A nanobody approaching this site on a DUF4426 domain-containing protein from Gammaproteobacteria had to meet two kinds of chemistry at once. The target offered nonpolar side chains on a helical stretch (Phe42, Val47, Ile50) and on the adjoining strands (Val36, Phe38, Tyr107), but interspersed them with polar groups, including Glu23, Glu32, Asn63 and Glu102. The problem was to cover the former without depriving the latter of hydrogen-bonding partners.

All structures and outcomes here were computed, and none was confirmed by experiment. Residues are numbered sequentially along each chain, without an antibody numbering scheme. Every replacement was made in the binder, on the best design so far, called the template.

Target sequence: MSKFFLVNLIASIMLFSLPSQAEQKAQLGNYEVHYVAFNSTFIPAEVAKIYGLQRSRYNGLINITVLDSKSANKTPVAVNISGTARNLIGNQKNLEFKEIREGESIYYIAELRHSNEETFRFKLTIDDGKSQQLLEFQQKFYVD

Starting nanobody: EVQLVESGGGLVQAGGSLRLSCVASGITYPPTFMAWYRQPPGNERDWVATIFGSRTFYADSVKGRFTVSRDNAKNTLYLQMNSLEPEDTATYYCWDLFRQIWGQGTLVTVSS

Predicted structure:
Amino acid sequence: MSKFFLVNLIASIMLFSLPSQAEQKAQLGNYEVHYVAFNSTFIPAEVAKIYGLQRSRYNGLINITVLDSKSANKTPVAVNISGTARNLIGNQKNLEFKEIREGESIYYIAELRHSNEETFRFKLTIDDGKSQQLLEFQQKFYVD
Amino acid sequence: EVQLVESGGGLVQAGGSLRLSCVASGITYPPTFMAWYRQPPGNERDWVATIFGSRTFYADSVKGRFTVSRDNAKNTLYLQMNSLEPEDTATYYCWDLFRQIWGQGTLVTVSS
């Protein structure tokens, strides 16, 4: 078969295998806010115990990190985070964020009970004591 | 674009040692919650070790033989593997929990 078939195969592989890896972040006022949601079973049992988190295939975690985008080193910022998760049927849950400090880093972790393939829309208020910023995102959770 | 790249795998005799590295690139803040996983041939991916801030955690099968550490200045995670056994043969993967990304893996083969 001709070199033409080999070129088409390579192009097809590149089209189907392009990485979609991007940091989940938003610029909100003077802050760079990183956010991620994941299954609590990715946390080792000893870590979950130290921070009072429940490991369960039905328990998701949401991590928020707030950085001062105006500082040279993007210094972590202590904030108050409140908000809700609403599923596609309209059921709403209030989120409670725990502040976790490890070294110079500051993290905010909330727990969220979920069903398999349940999608939530998050609406979070990030309050630094001077202003409030709204963070919205959507995440689908799986039961493994 | 954030990427994790593992290196340092290879062939080693039982009782030997290897040091794996995982370099994080394209990041805007240091990776705090990192882990090593391994996938033995034909098996599922198993947890090996975790580092979170200054704390380290190990699977029972590797305690006392493996040490996880990192160099934040280089955004590099390390796995020092000592007293290797044939059962340690696997592809070793670096995992950044908060960014939800895996490296592509590095193969470790321990011969008897």

## Trial 1: positions 52, 98 and 99

Phe52Tyr, Phe98Tyr and Arg99Lys were made together. Phe52 had rested against target Tyr51, Ile100, Glu102 and Tyr107, and Phe98 against target Val36, Phe38, Asn63 and Tyr107; Arg99 had formed a salt bridge with target Glu23. This binder was predicted to underperform the template.

The pose shifted. Both tyrosines hydrogen-bonded to target Asn63, but Tyr98 left target Phe38 and Tyr107, and Lys99 found no steady partner. The new polar contacts apparently did not repay the lost packing and ion pair.

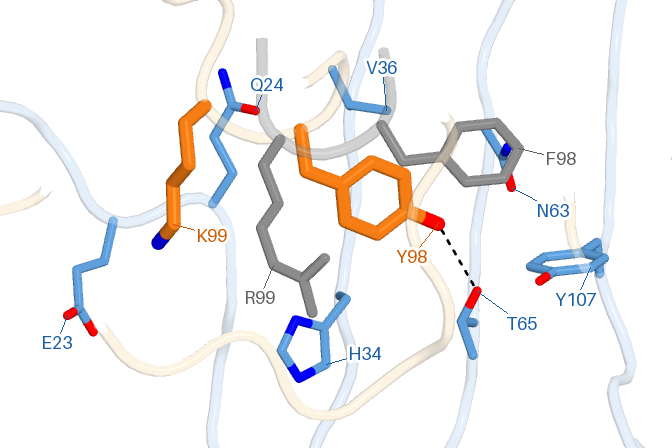
Phe98Tyr and Arg99Lys near target Glu23, Asn63 and Tyr107, with old side chains in gray, new ones in orange and target residues in blue. Each close-up shows one of several predicted models, with close polar atoms joined by dashes; the text goes by what most predictions agree on, which may be fewer bonds.

## Trial 2: positions 26, 29 and 98

Gly26Leu and Tyr29Phe were combined with Phe98Tyr. Gly26 had grazed target Glu23, Tyr29 had lain against target His34 and Leu67, and Phe98 had sat on the strands. The variant seemed, in the model, to bind less strongly than the template.

Phe29 kept both neighbours and Leu26 engaged nothing steadily, while Tyr98 only brushed target Val36, Asn63 and Thr65. Loosened packing at 98 was a plausible cause, though it was not isolated.

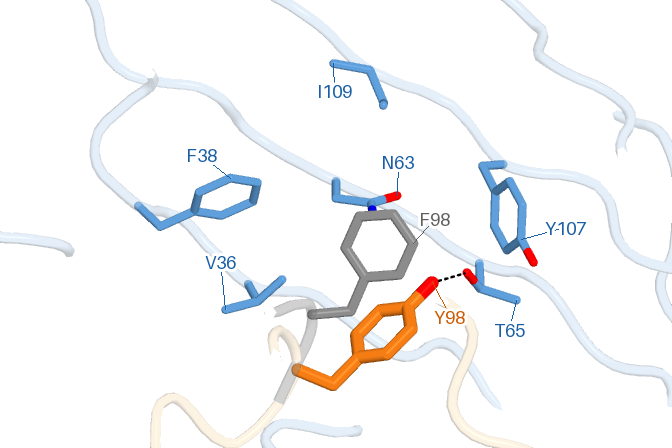
Phe98Tyr with target Val36, Phe38, Asn63, Thr65 and Tyr107.

## Trial 3: positions 32, 98 and 99

Thr32Ile, Phe98Asp and Arg99Ser altered the threonine that hydrogen-bonded to target Ser105 and Tyr107, the ring on the strands, and the partner of target Glu23. The prediction flagged a possible loss of affinity.

In a shifted pose, Ile32 met target Tyr107 without hydrogen bonds, Asp98 scarcely reached the target, and Ser99 had no lasting contact. Any of these losses could have contributed, since each replacement gave up an interaction.

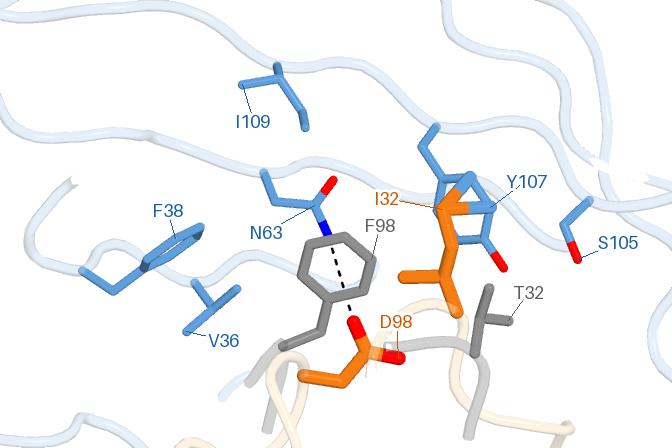
Phe98Asp and Thr32Ile with target Val36, Phe38, Asn63, Ser105 and Tyr107.

## Trial 4: position 28

Thr28Glu replaced a CDR1 residue that hydrogen-bonded to target Glu23 and Glu32. The resulting binder matched the template in predicted affinity.

Glu28 formed a salt bridge with target Lys25 but lay close to the like charge of target Glu32. The ion pair probably just offset that repulsion and the lost hydrogen bonds.

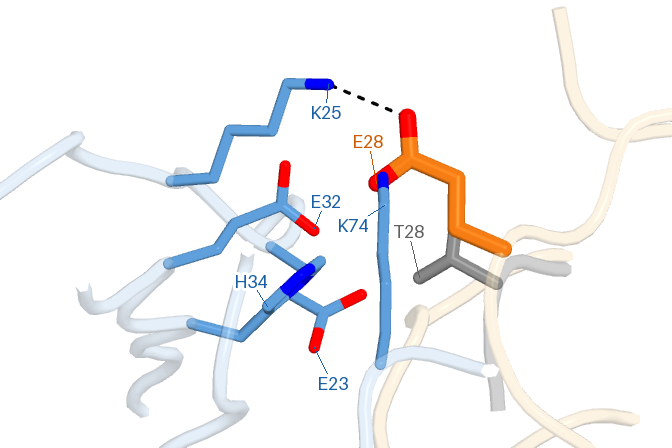
Thr28Glu with target Glu23, Lys25 and Glu32.

## Trial 5: position 55

Arg55Lys changed a CDR2 side chain that leaned on target Ile50 and paired with target Glu102. With lysine in place, computed binding stayed level.

Both contacts survived, suggesting that a long, positively charged side chain sufficed. The starting design remained the template.

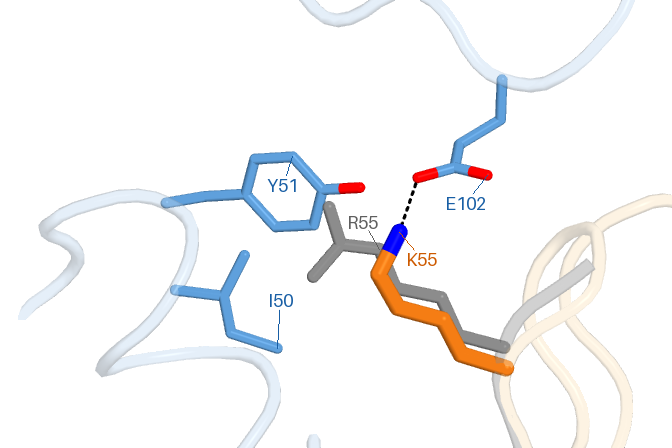
Arg55Lys with target Ile50, Tyr51 and Glu102.

## Trial 6: positions 29, 99 and 100

The binder was modified through Tyr29Gly, Arg99Phe and Gln100Asn. The old residues had touched target His34 and Leu67, Glu23, and Val36 and Phe38, respectively. Predicted affinity held steady.

Gly29 lost contact, but in a shifted pose Phe99 took over target His34 and Asn100 hydrogen-bonded to the backbone of target Ala37. Such compensation may explain why the salt bridge to target Glu23 could be spared.

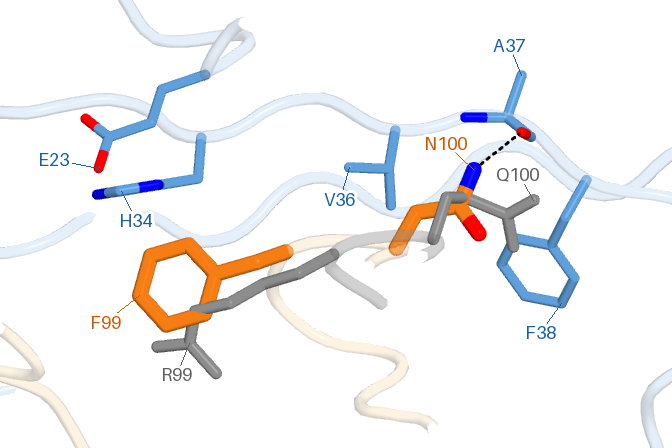
Gln100Asn and Arg99Phe with target Glu23, His34, Val36, Ala37 and Phe38.

## Trial 7: positions 50, 53 and 97

Thr50Val, Gly53Lys and Leu97Phe were introduced together. Thr50 had abutted target Pro44, Gly53 had just reached target Glu102, and Leu97 had nestled against target Phe38 and Phe42. This binder was predicted to fall far short of the template.

No reliable pose emerged. Crowding by the larger side chains at 53 or 97 was conceivable, but there were no contacts from which to judge.

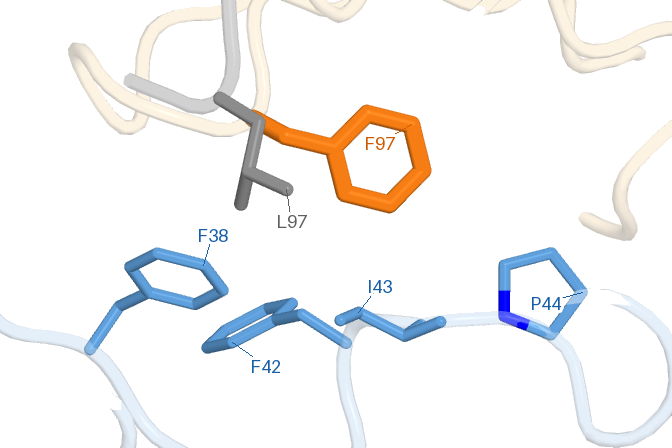
The Leu97Phe site with target Phe38, Phe42, Ile43 and Pro44.

## Trial 8: positions 28, 32 and 95

Thr28Glu was joined by Thr32Trp and Trp95Phe. Thr28 had hydrogen-bonded to target Glu23 and Glu32, Thr32 to target Ser105 and Tyr107, and Trp95 had covered target Phe42. The variant appeared to bind more strongly than the template in the prediction, and all three replacements were carried forward.

Glu28 again paired with target Lys25 and also touched target His34. Trp32 lay across target Ser105 and Tyr107, hydrogen-bonding to the serine, and Phe95 stayed on target Phe42. Because Thr28Glu alone had been neutral, the gain probably involved the aromatic replacements, perhaps through the broad indole surface, but their shares could not be separated.

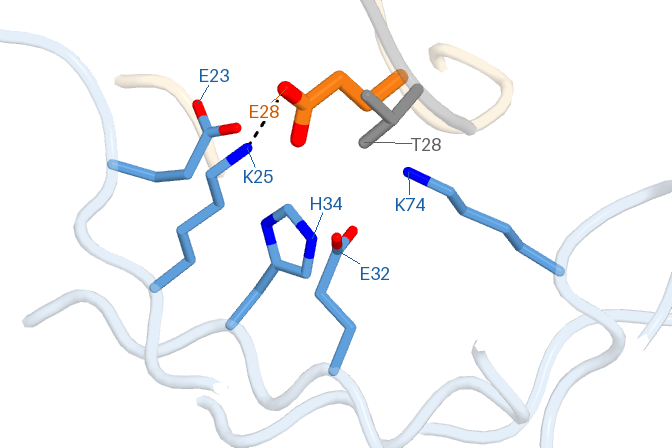
Thr28Glu with target Glu23, Lys25, Glu32 and His34.

## Trial 9: position 54

Ser54Asp put a negative charge where serine had skimmed target Glu102. The model flagged it as probably neutral for affinity.

Asp54 made no persistent contact, so its charge presumably remained in solvent.

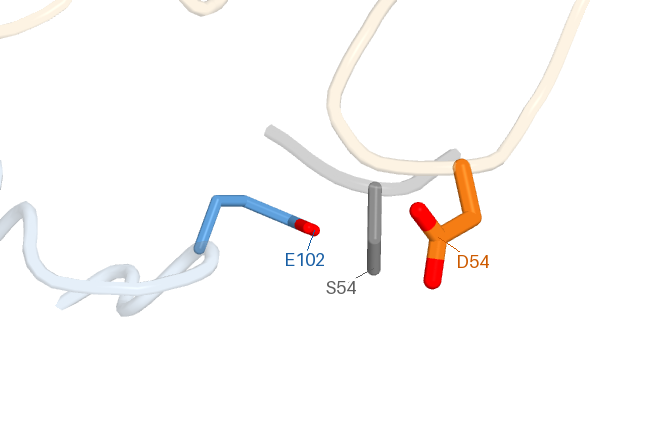
Ser54Asp with target Glu102.

## Trial 10: position 54

Ser54Arg put the opposite charge at the same spot beside target Glu102. This binder matched the template in computed binding.

Arg54 only grazed the glutamate and formed no salt bridge. Indifference to either charge suggested a peripheral position, and Ser54 was retained.

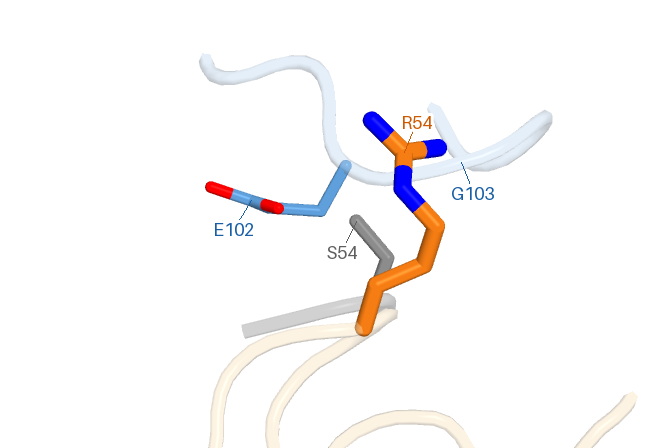
Ser54Arg with target Glu102 and Gly103.

## Trial 11: position 55

Arg55Lys was repeated on the current template, where arginine paired with target Glu102. With it in place, predicted binding stayed level.

Lysine preserved the salt bridge, again implying that the two cations were interchangeable. Arg55 was kept.

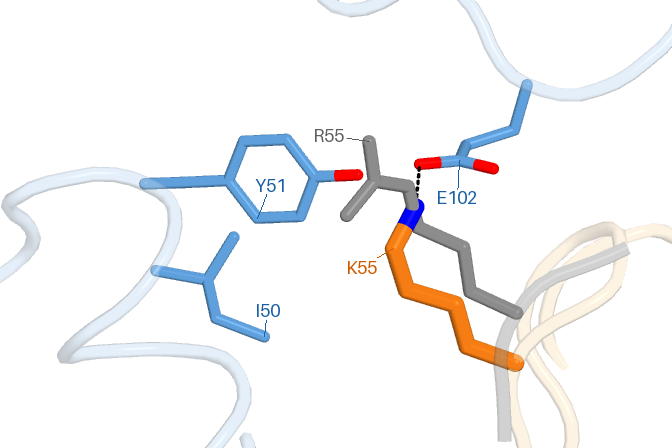
Arg55Lys with target Ile50, Tyr51 and Glu102.

## Trial 12: position 53

Gly53Asn added a side chain where the binder had made only glancing contact with target Glu102. Predicted affinity rose, and this variant became the template.

Asn53 lay against target Glu102 and hydrogen-bonded to it and to target Ser105. Binder Trp32 gave up its own bond to that serine but reached target Thr65 and Pro76, while binder Phe52 traded target Ile100 and Glu102 for Val47. A compact amide evidently suited this polar spot, and the repacking around it may also have helped.

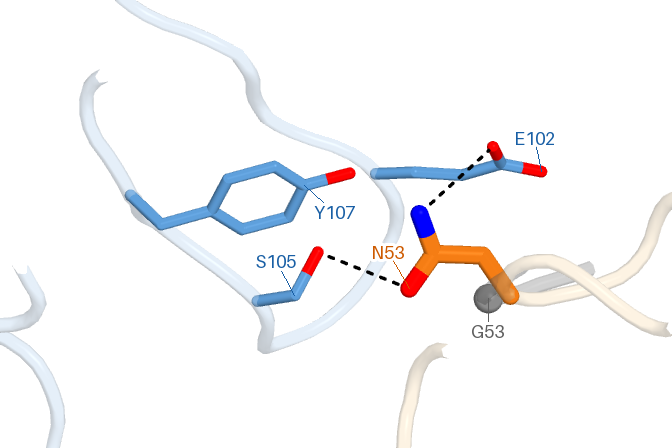
Gly53Asn with target Glu102, Ser105 and Tyr107.

## Trial 13: positions 53, 55 and 98

Asn53Ile, Arg55Lys and Phe98Tyr changed both residues bonded to target Glu102, along with the ring on target Phe38, Asn63 and Tyr107. This binder was predicted to underperform the template by a wide margin.

It could not be placed with confidence. Since Arg55Lys alone had been harmless, suspicion fell on the added hydroxyl at 98 and the nonpolar isoleucine at 53.

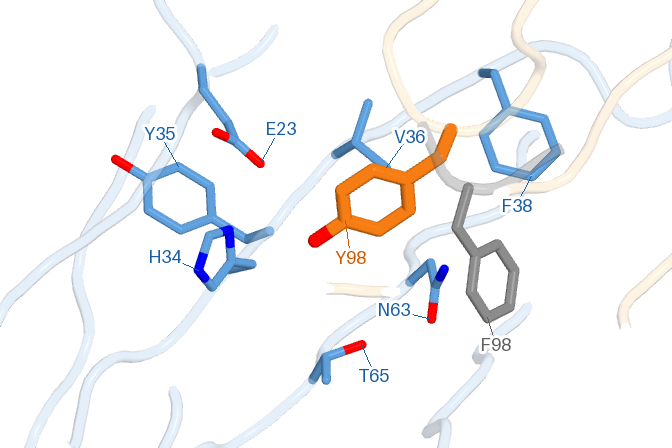
The Phe98Tyr site with target His34, Val36, Phe38, Asn63 and Thr65.

## Trial 14: position 52

Phe52Ile removed a ring that had rested on target Val47, Tyr51 and Tyr107. The variant seemed to bind more strongly than the template in the model, and succeeded it.

Ile52 touched target Val47 and Glu102 but neither tyrosine, and binder Asn53 lost its hydrogen bond to target Ser105. The smaller, branched side chain may have fitted more comfortably, but the contacts alone did not explain the gain.

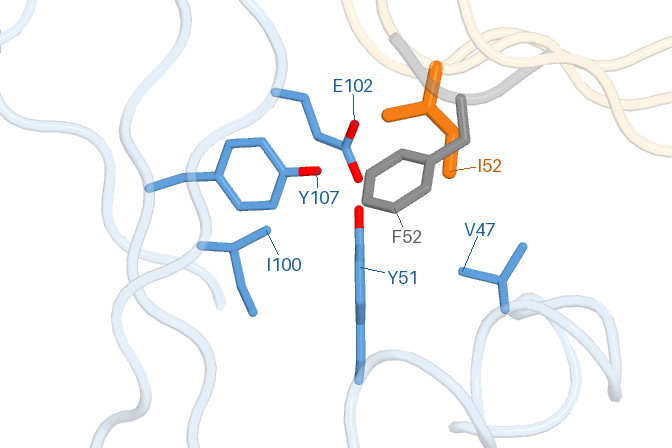
Phe52Ile with target Val47, Tyr51, Glu102 and Tyr107.

## Trial 15: position 98

Phe98Tyr was made alone, on a ring then contacting target Asn63 and Tyr107. The prediction flagged a large loss of affinity, and Phe98 was kept.

Tyr98 retained both neighbours and reached target Ile109, but gained no hydrogen bond. The pose shifted, taking binder Phe33 off target Ile43 and Val47, and binder Trp32 off target Thr65. The hydroxyl apparently could not be accommodated without disturbing packing elsewhere, consistent with the poorer predictions for every other variant carrying it.

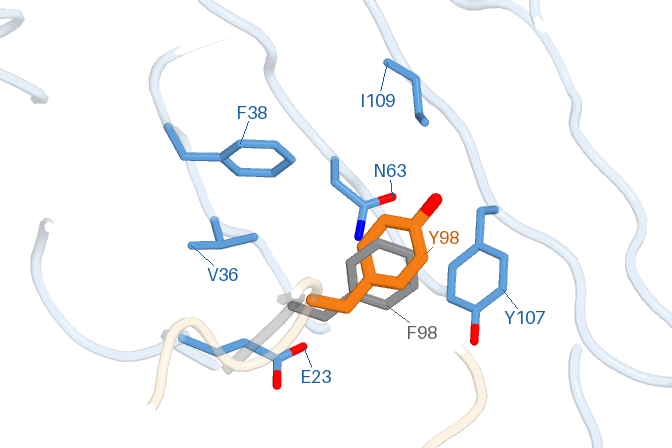
Phe98Tyr with target Val36, Phe38, Asn63, Tyr107 and Ile109.

## What the site asked of a binder

The best design came from trial 14 and carried Thr28Glu, Thr32Trp, Phe52Ile, Gly53Asn and Trp95Phe. It was predicted to bind far better than the starting nanobody, with a confidently modelled interface.

Final nanobody: EVQLVESGGGLVQAGGSLRLSCVASGIEYPPWFMAWYRQPPGNERDWVATIINSRTFYADSVKGRFTVSRDNAKNTLYLQMNSLEPEDTATYYCFDLFRQIWGQGTLVTVSS

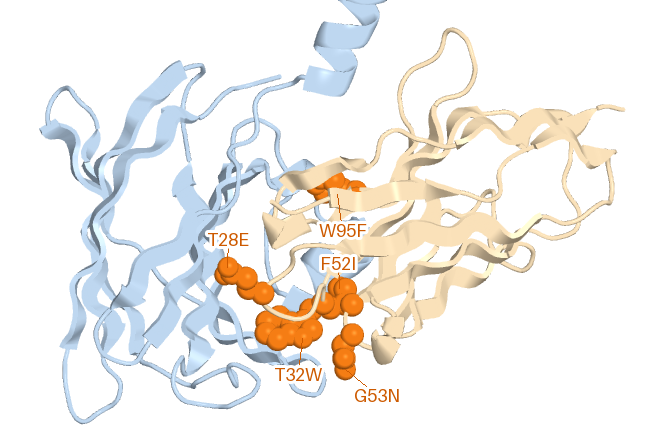
The final complex, with the target in pale blue, the binder in pale orange and side chains that differ from the start as orange spheres.

The predictions favored a largely nonpolar centre. Binder Phe33, Trp47, Thr50, Ile52 and Phe57 covered the target stretch from Ile43 to Ile50, and binder Phe95, Leu97 and Trp102 gathered around target Phe42, though most of these were never varied alone. On the target's strands, the clearest preference was for phenylalanine at binder position 98, against Asn63 and Tyr107. A broad aromatic at binder position 32, spanning target Thr65, Pro76, Ser105 and Tyr107, belonged to a favored combination.

Around target Glu102, the predictions favored isoleucine over phenylalanine at binder position 52 and a small polar amide at 53, and accepted either arginine or lysine at 55. Binder position 54 tolerated either charge, and the salt bridge from 28 to target Lys25 brought no computed gain by itself. The chief thing to avoid was tyrosine at 98. Aspartate there, lysine or isoleucine at 53, and phenylalanine at 97 also warranted caution, although each appeared only alongside other replacements.